Designing a minibinder against a c-type cytochrome from a Gammaproteobacteria bacterium

Target sequence: MACSAVVYAANIDNVGADREALVARGNYLVSIMDCTGCHTAGALRGAPDPQRFLAGSDIGFGTPQAIVYPPNLTPDVDTGLGRWSDAEVVAAITSGQRPDGRMLSPVMPWPSYARLSSDDARAVVAYLRTIPAVSFAAPTPVMAGSDITFPYMTLAMPASK

Starting binder sequence: RPPRTVRFDSDDLTATFANGAEEVVSPRALRAFRRRAREFRAFGKRYLAPDAAFDVVVVLPRP

Structure prediction before any mutation:
């Protein structure tokens, strides 16, 4: 059997074509995970800004711990994911763990994304590396009741009946 | 001074602020917020209080 030659040829064929397929898979996954629904400015108002695709939200979410804003997912080095390793991005998406040690709120639904296969998680990251870099620093988390520059959604108990 | 809050859960095109004032919002903004409010209520039931019926409000920056 010529197993070694077949394996070698498959590995060579896979380098370029595997990358293109990985990015295409990531594009599909990002679409069905609805990343742009939260991470693109204007999307929460039904009017996503094409100049700000996945570059961070102009509306946040109130959680018991903090007010959080969906961050910039573009490859921008200073304000997006450009300094994060692929493993760090995967950890954030699938386990909520940021490189700085802060855990993401499950309002970013990493508990659902924890079911991604390792191949699919890599596909998501590969795709995110291909989108245009946009410089936008989403606000860092602040305590509830802080002065804010962007609106946020929060949960309230209904009025008593 | 209380923060400006807006409730988007009504069928009205009206946002109600915490001080009782009302402002007409665009139908597009209301539809988009309703969709996200449904998702955020589901988050609240799943992770905070499964038996609670949450309202969703938007807190606005002060002018």
């Amino acid at each position: 059997m010529a197993c070694s030659a077949v394996v070698y040829a498959a590995n060579i064929d896979n380098v370029g074509a595997d990358r293109e397929a990985l990015v295409a898979r990531g594009n599909y996954l990002v679409s069905i995970m609805d990343c742009t629904g939260c991470h693109t400015a204007g999307a929460l108002r039904g009017a996503p800004d094409p100049q700000r695709f996945l570059a961070g939200s102009d509306i946040g979410f109130g959680t018991p711990q903090a007010i959080v804003y969906p961050p910039n997912l573009t490859p921008d080095v200073d304000t997006g994911l450009g300094r994060w390793s692929d493993a760090e991005v995967v950890a954030a998406i699938t386990s909520g763990q940021r490189p700085d040690g802060r855990m993401l709120s499950p309002v970013m639904p990493w508990p659902s994304y924890a079911r991604l296969s390792s191949d699919d998680a890599r596909a998501v990251v590969a795709y995110l590396r291909t989108i245009p870099a946009v410089s936008f620093a989403a606000p860092t988390p602040v305590m509830a009741g802080s002065d804010i520059t962007f609106p946020y959604m929060t949960l309230a108990m209904p009025a008593s009946k | 001074r209380p923060p400006r809050t807006v409730r988007f859960d009504s069928d009205d095109l009206t946002a109600t602020f915490a001080n009782g004032a009302e402002e007409v919002v665009s139908p597009r903004a209301l539809r988009a917020f309703r969709r996200r409010a449904r998702e955020f209520r589901a988050f609240g039931k799943r992770y905070l209080a499964p038996d609670a019926a949450f309202d969703v409000v938007v807190v606005l920056p002060r002018p």

All structures and outcomes here are computed by predicting complexes and comparing their interfaces; none is measured.

1. Problem: In the starting binder, the first incumbent, Phe40 rests against target Phe61, Val107 and Met153 through Leu155, while Gly44 and Val58 make only glancing contact. Do Phe40Glu, Gly44Ile and Val58Phe make the association less stable? Solution: Yes, it is predicted to be far less stable. No reliable pose emerges. Burying a charge in a hydrophobic patch is a plausible cause, though the two enlarged side chains may also crowd the interface.

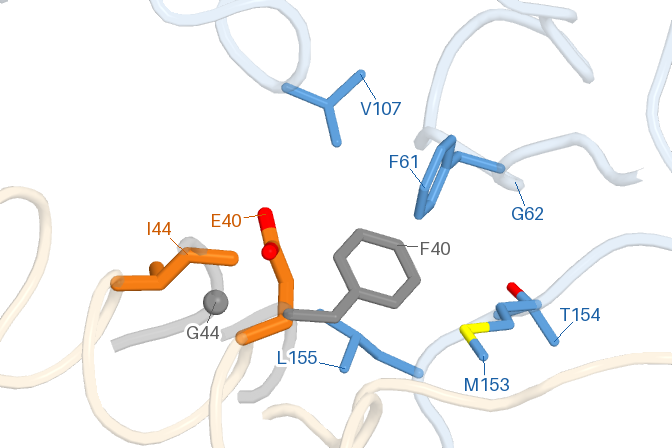
Phe40Glu and Gly44Ile are overlaid on the incumbent's pose near target Phe61, Val107 and Leu155, with old side chains gray, new ones orange and target residues blue. Each close-up shows one of several predicted models, with close polar atoms joined by dashes; the discussion ignores those that don't recur across predictions.

2. Problem: Binder Phe33 touches target Arg45, Ile59 and Met153, binder Arg36 forms a salt bridge with target Asp34, and binder Pro61 lies along target Ile148 through Pro151. Is binding worse or better with Phe33His, Arg36Met and Pro61Ile? Solution: Far worse, by prediction. The binder cannot be placed with confidence, so no contacts reveal which substitution is responsible.

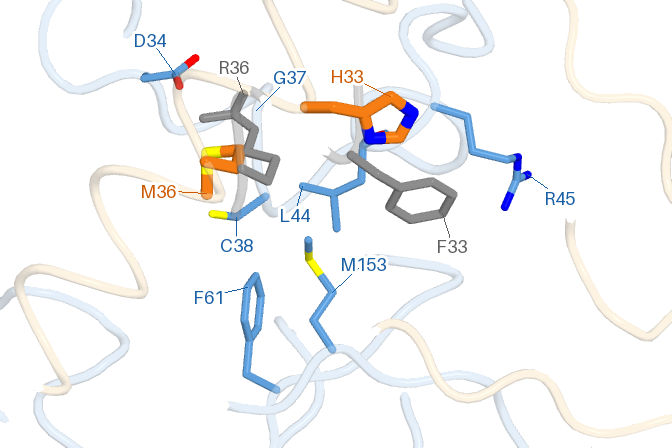
Arg36Met and Phe33His are shown with target Asp34, Arg45 and Met153.

3. Problem: Binder Ala32, Ala53 and Leu60 meet target Arg45, Pro158 (faintly) and Pro151, respectively. What's the likely effect of Ala32Arg, Ala53Met and Leu60Gly? Solution: Likely a loss in predicted binding. Binder Arg32 shifts to target Gly46, and glycine leaves target Pro151 almost uncovered. Glycine's flexibility may also loosen the binder's last strand.

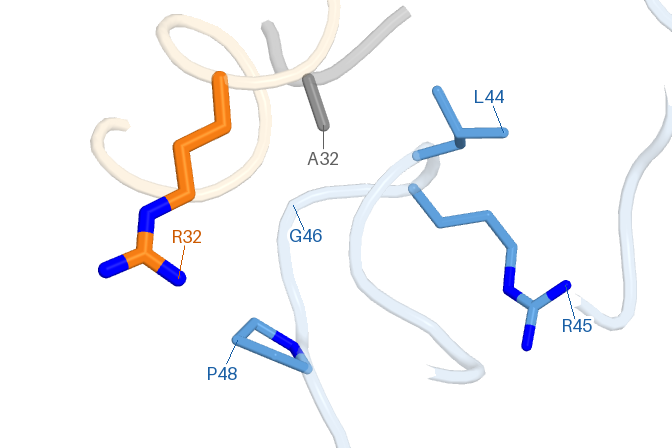
Ala32Arg is shown with target Arg45 and Gly46.

4. Problem: Binder Ala32 touches target Arg45, binder Phe43 covers target Pro106 and Val107, and binder Val56 meets target Met153. Do Ala32Gly, Phe43Leu and Val56Met push affinity up or down? Solution: Predicted affinity goes sharply down, with no dependable pose. Glycine may weaken the binder's helix, and the other substitutions may spoil its hydrophobic fit.

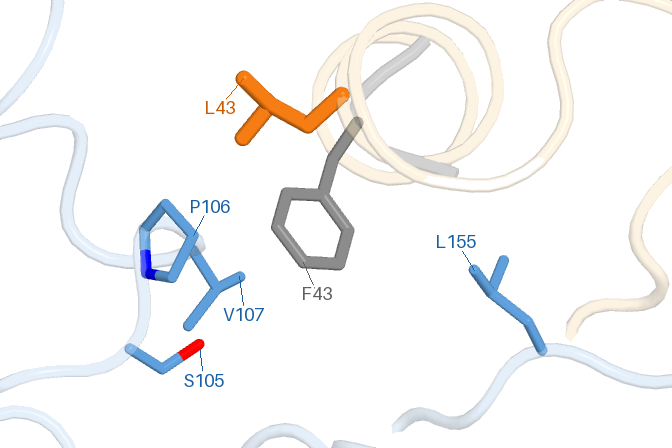
Phe43Leu is overlaid on the incumbent's pose near target Pro106 and Val107.

5. Problem: Binder Arg28 touches target Gly46, binder Phe40 fills the hydrophobic patch, and binder Val58 skims target Pro151 through Met153. Do Arg28Asn, Phe40Leu and Val58Ile make the association less stable? Solution: No, modelled stability is about the same, and the incumbent stays. Binder Leu40 loses target Val107 but holds the rest of the patch, suggesting that an aromatic ring is not essential here.

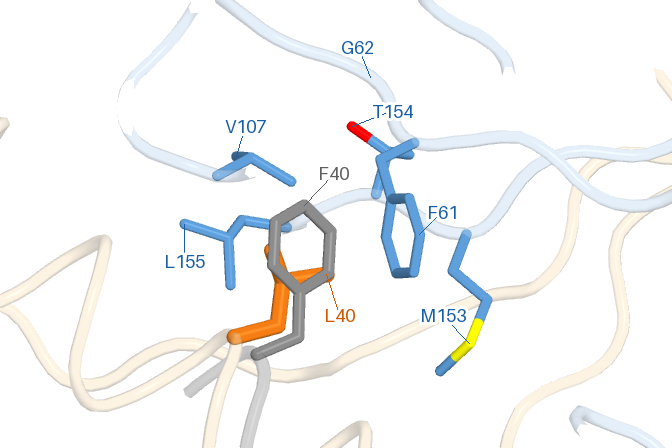
Phe40Leu is shown with target Phe61, Val107 and Met153.

6. Problem: Binder Arg36 pairs with target Asp34, binder Ala52 touches target Met157, and binder Asp55 shares a backbone hydrogen bond with target Ala156. Is binding worse or better with Arg36His, Ala52Ser and Asp55Glu? Solution: Neither; predicted binding is about unchanged, and none is kept. Binder His36 gives up the salt bridge but still touches target Gly37, Leu44 and Met153, so the bridge seems dispensable. Binder Glu55 preserves the backbone bond.

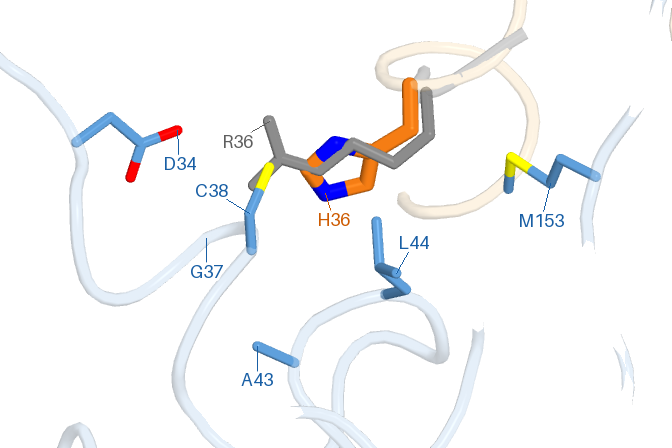
Arg36His is shown with target Asp34, Leu44 and Met153.

7. Problem: Binder Ala53 grazes target Pro158, binder Val57 pairs backbones with target Thr154, and binder Pro61 nestles against target Ile148 through Pro151. What's the likely effect of Ala53Trp, Val57Tyr and Pro61Ser? Solution: A loss in binding is expected. Binder Tyr57 adds contact with target Ala156, while binder Ser61 trades proline's packing for a hydrogen bond to the backbone of target Thr149, probably a poor exchange.

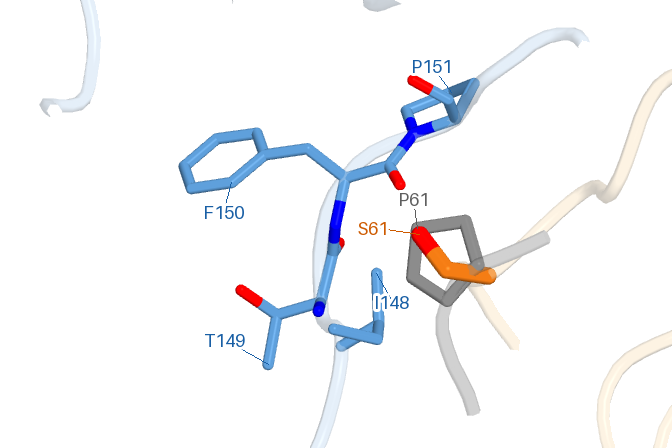
Pro61Ser is shown with target Ile148 through Pro151.

8. Problem: Binder Arg28 touches target Gly46, binder Phe40 occupies the hydrophobic patch, and binder Arg46 has no lasting contact. Do Arg28Ala, Phe40Trp and Arg46Met push affinity up or down? Solution: Down, in the prediction. Binder Trp40 keeps target Phe61, Val107 and Leu155 but loses target Met153 and Thr154. The larger ring may not seat fully.

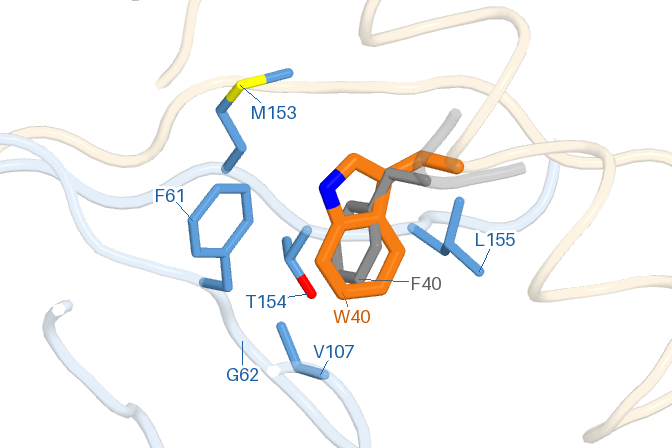
Phe40Trp is shown with target Phe61, Met153 and Leu155.

9. Problem: Binder Ala29 grazes target Arg45, binder Val57 pairs backbones with target Thr154, and binder Leu60 rests on target Pro151. Do Ala29Glu, Val57Arg and Leu60Phe make the association less stable? Solution: No, it is predicted to become more stable, and all three pass into the new incumbent. Binder Glu29 lies against target Arg45 and forms a salt bridge with it, while binder Arg57 and Phe60 keep their predecessors' contacts. The charge pair is a plausible source of the gain, though it is not tested alone.

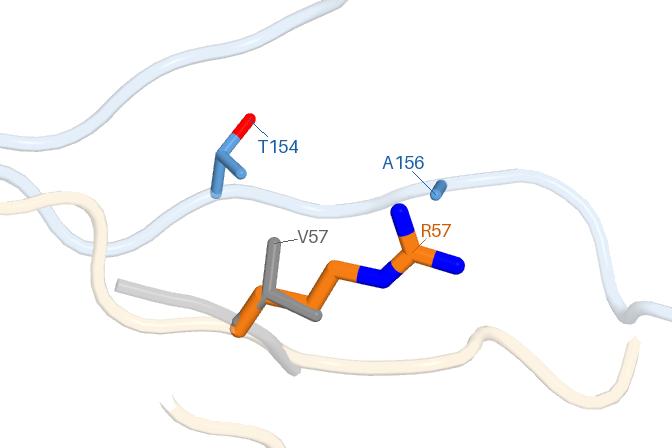
Val57Arg is shown with target Thr154 and Ala156.

10. Problem: In this incumbent, binder Leu48 only brushes target Thr63 and Leu155, and binder Ala52 and Ala53 skim target Met157 and Pro158, respectively. Is binding worse or better with Leu48Lys, Ala52Leu and Ala53Ser? Solution: Worse, as modelled. Binder Lys48 and Leu52 settle against target Pro64 and Met157, but binder Phe33 and Tyr47 lose target Met153 and Pro106. Contact at the edge may come at the expense of the helix's seating.

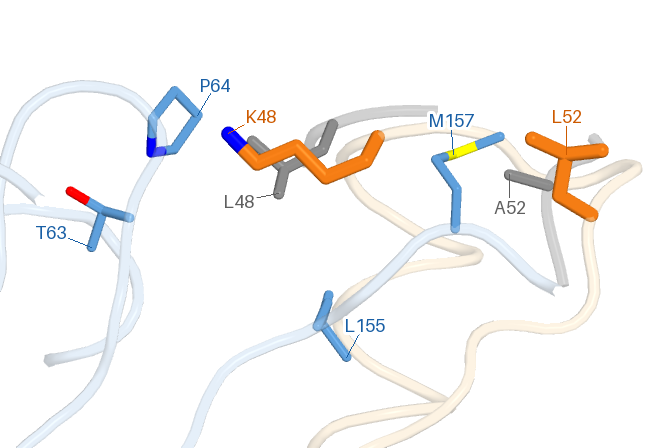
Leu48Lys and Ala52Leu are shown with target Pro64 and Met157.

11. Problem: Binder Phe40 sits in the hydrophobic patch, binder Val56 grazes target Thr154 and Leu155, and binder Pro61 covers target Ile148 through Pro151. What's the likely effect of Phe40Tyr, Val56Glu and Pro61Arg? Solution: Likely a large loss in predicted binding. No convincing pose remains. All three bring polar groups toward largely nonpolar surfaces, where shedding water is probably costly.

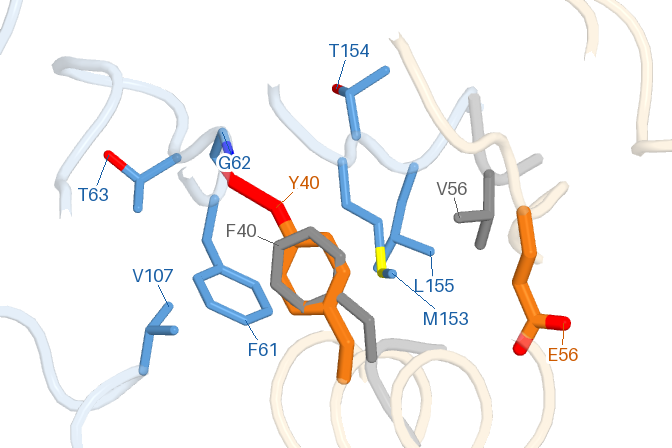
Phe40Tyr and Val56Glu are shown with target Phe61, Met153 and Leu155.

12. Problem: Binder Ala32 touches target Arg45, binder Arg36 bonds with target Asp34 and the backbone of target Gly37, and binder Phe54 covers target Leu155 and Met157. Do Ala32His, Arg36Lys and Phe54Leu push affinity up or down? Solution: Computed affinity goes down. Binder His32 gains a hydrogen bond to the backbone of target Ala43, but binder Lys36 drops arginine's polar contacts and binder Leu54 loses target Met157. Binder Glu29 also stops packing against target Arg45, perhaps crowded by the histidine.

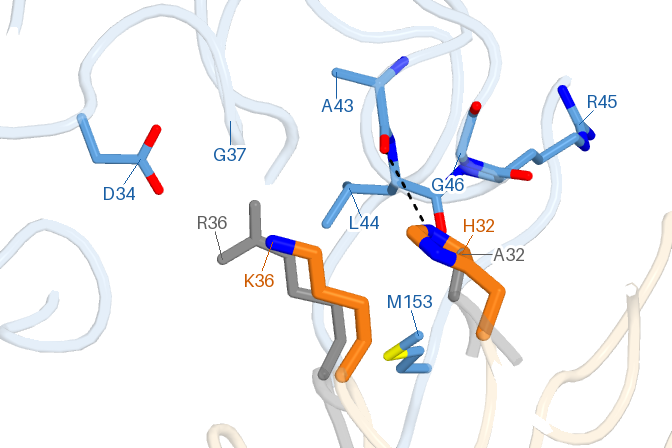
Arg36Lys and Ala32His are shown with target Asp34, Ala43 and Arg45.

13. Problem: Binder Glu29 and Arg36 form salt bridges with target Arg45 and Asp34, and binder Phe40 fills the hydrophobic patch. Do Glu29Asp, Arg36Lys and Phe40Arg make the association less stable? Solution: Yes, far less stable in the prediction. Binder Asp29 keeps its bridge, binder Lys36 makes none, and binder Arg40 loses target Thr154 and Leu155. A charge in the hydrophobic patch is again the leading suspect.

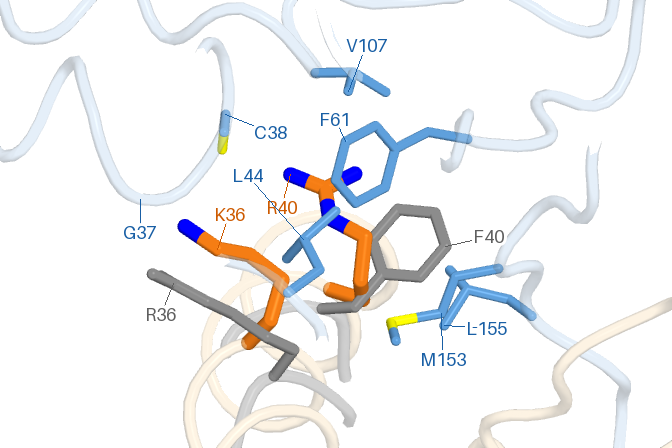
Arg36Lys and Phe40Arg are shown with target Leu44, Phe61 and Met153.

14. Problem: Binder Arg36 engages target Asp34, Gly37, Leu44 and Met153, while binder Arg41 and Ala53 graze target Leu155 and Pro158, respectively. Is binding worse or better with Arg36His, Arg41Ile and Ala53Arg? Solution: Far better, by prediction, and this design becomes the incumbent. Binder His36 keeps only target Leu44 and Met153, binder Ile41 hardly makes contact, and binder Arg53 approaches the like-charged target Lys161, none of which explains the gain. Elsewhere, binder Arg7 and Asp55 gain hydrogen bonds to the backbones of target Met157 and Ala159, hinting at an indirect improvement in fit.

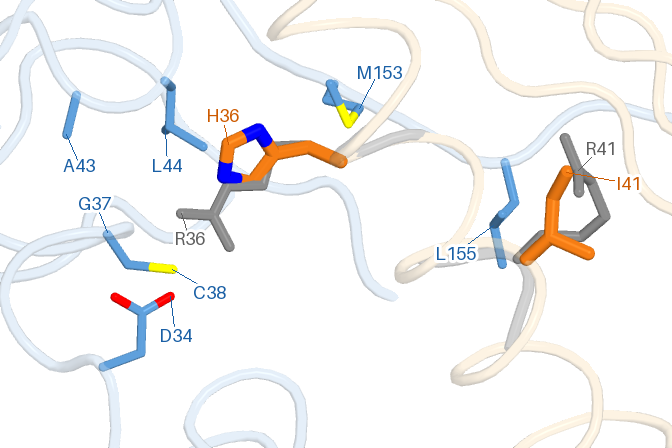
Arg36His and Arg41Ile are shown with target Leu44, Met153 and Leu155.

15. Problem: Binder Asp9 and Asp11 form salt bridges with target Lys161, and binder Arg28 lies over target Gly46 and Ala47. What's the likely effect of Asp9Leu, Asp11Ala and Arg28Thr? Solution: A large loss in binding is expected. The bridges vanish, as do the hydrogen bonds to target Met157 and Ala159, and binder Thr28 reaches only target Gly46. The acidic pair probably helps anchor the target's tail.

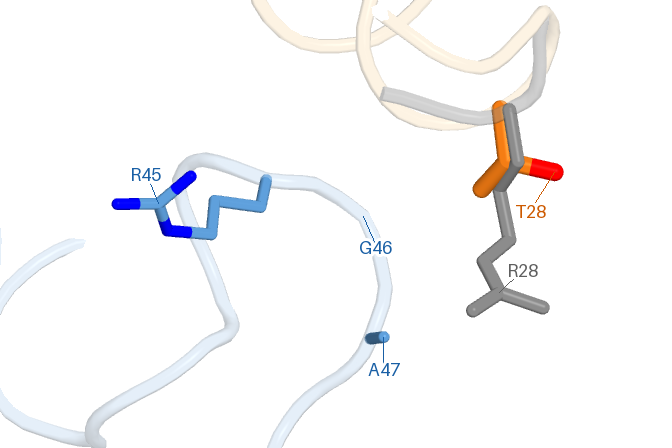
Arg28Thr is shown with target Gly46 and Ala47.

16. Problem: Binder His36 touches target Leu44 and Met153, binder Asp55 hydrogen-bonds to target Ala156 and Ala159, and binder Pro61 covers target Ile148 through Phe150. Do His36Trp, Asp55Val and Pro61Tyr push affinity up or down? Solution: Steeply down, as computed. Binder Trp36 adds target Gly37 and Cys38, and binder Tyr61 hydrogen-bonds to target Tyr152, but the bonds to target Met157 and Ala159 disappear. Valine's side chain cannot hydrogen-bond, and a looser tail may outweigh the additions.

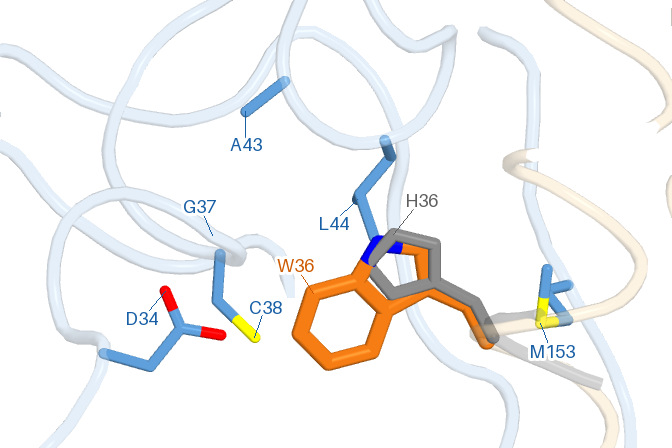
His36Trp is shown with target Gly37, Cys38 and Leu44.

17. Problem: Binder Ala32 and Val56 touch target Arg45 and Met153, respectively, and binder Arg57 pairs backbones with target Thr154. Do Ala32Asp, Val56Trp and Arg57Ser make the association less stable? Solution: Yes, modelled stability falls greatly. Binder Asp32 bonds to the backbone of target Gly46 and binder Ser57 keeps the strand pairing, but binder Trp56 merely skims target Met153. The bonds to target Met157 and Ala159 are also lost, perhaps because tryptophan is too bulky to fit.

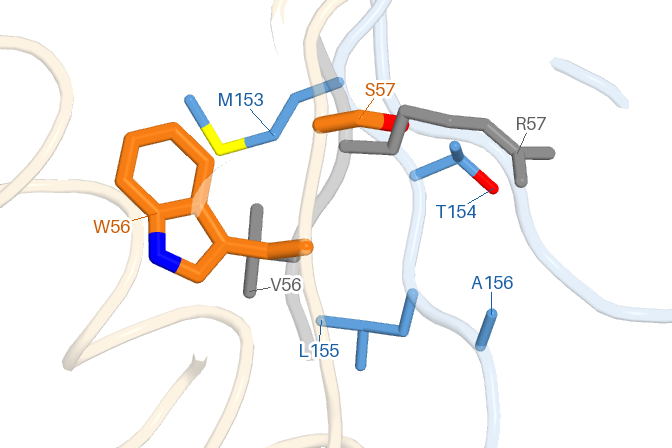
Arg57Ser and Val56Trp are shown with target Met153 through Ala156.

The best design is design 14, which carries Ala29Glu, Arg36His, Arg41Ile, Ala53Arg, Val57Arg and Leu60Phe and is predicted to bind far better than the start.

Final binder sequence: RPPRTVRFDSDDLTATFANGAEEVVSPRELRAFRRHAREFIAFGKRYLAPDARFDVRVVFPRP

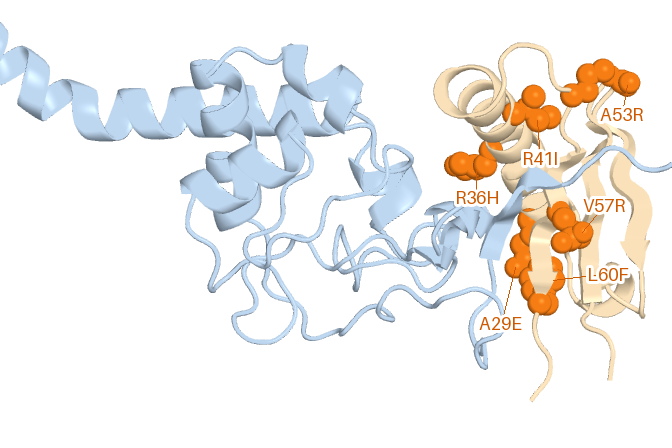
The final complex shows the target in pale blue and the binder in pale orange, with side chains that differ from the start as orange spheres.

Because substitutions come in groups, preferences at single positions are inferences. The predictions favor a binder strand whose positions 55, 57 and 59 pair backbones with target Ala156, Thr154 and Tyr152, with a compact valine at binder position 56, a large hydrophobic residue at 60 and proline at 61. On the binder's helix, they favor phenylalanine or leucine at 40 for the patch around target Phe61 and Met153, flanked by the retained aromatics at binder positions 33, 43 and 47, with alanine at 32 and histidine at 36.

At the edges, the predictions favor acidic side chains: binder Glu29 for target Arg45, binder Asp9 and Asp11 for target Lys161, and binder Asp55 for the backbone of target Ala159. They disfavor charged, polar or oversized side chains at binder positions 40 and 56, glycine at contacting helix or strand positions, and new contacts that cost the binder its hold on the target's tail.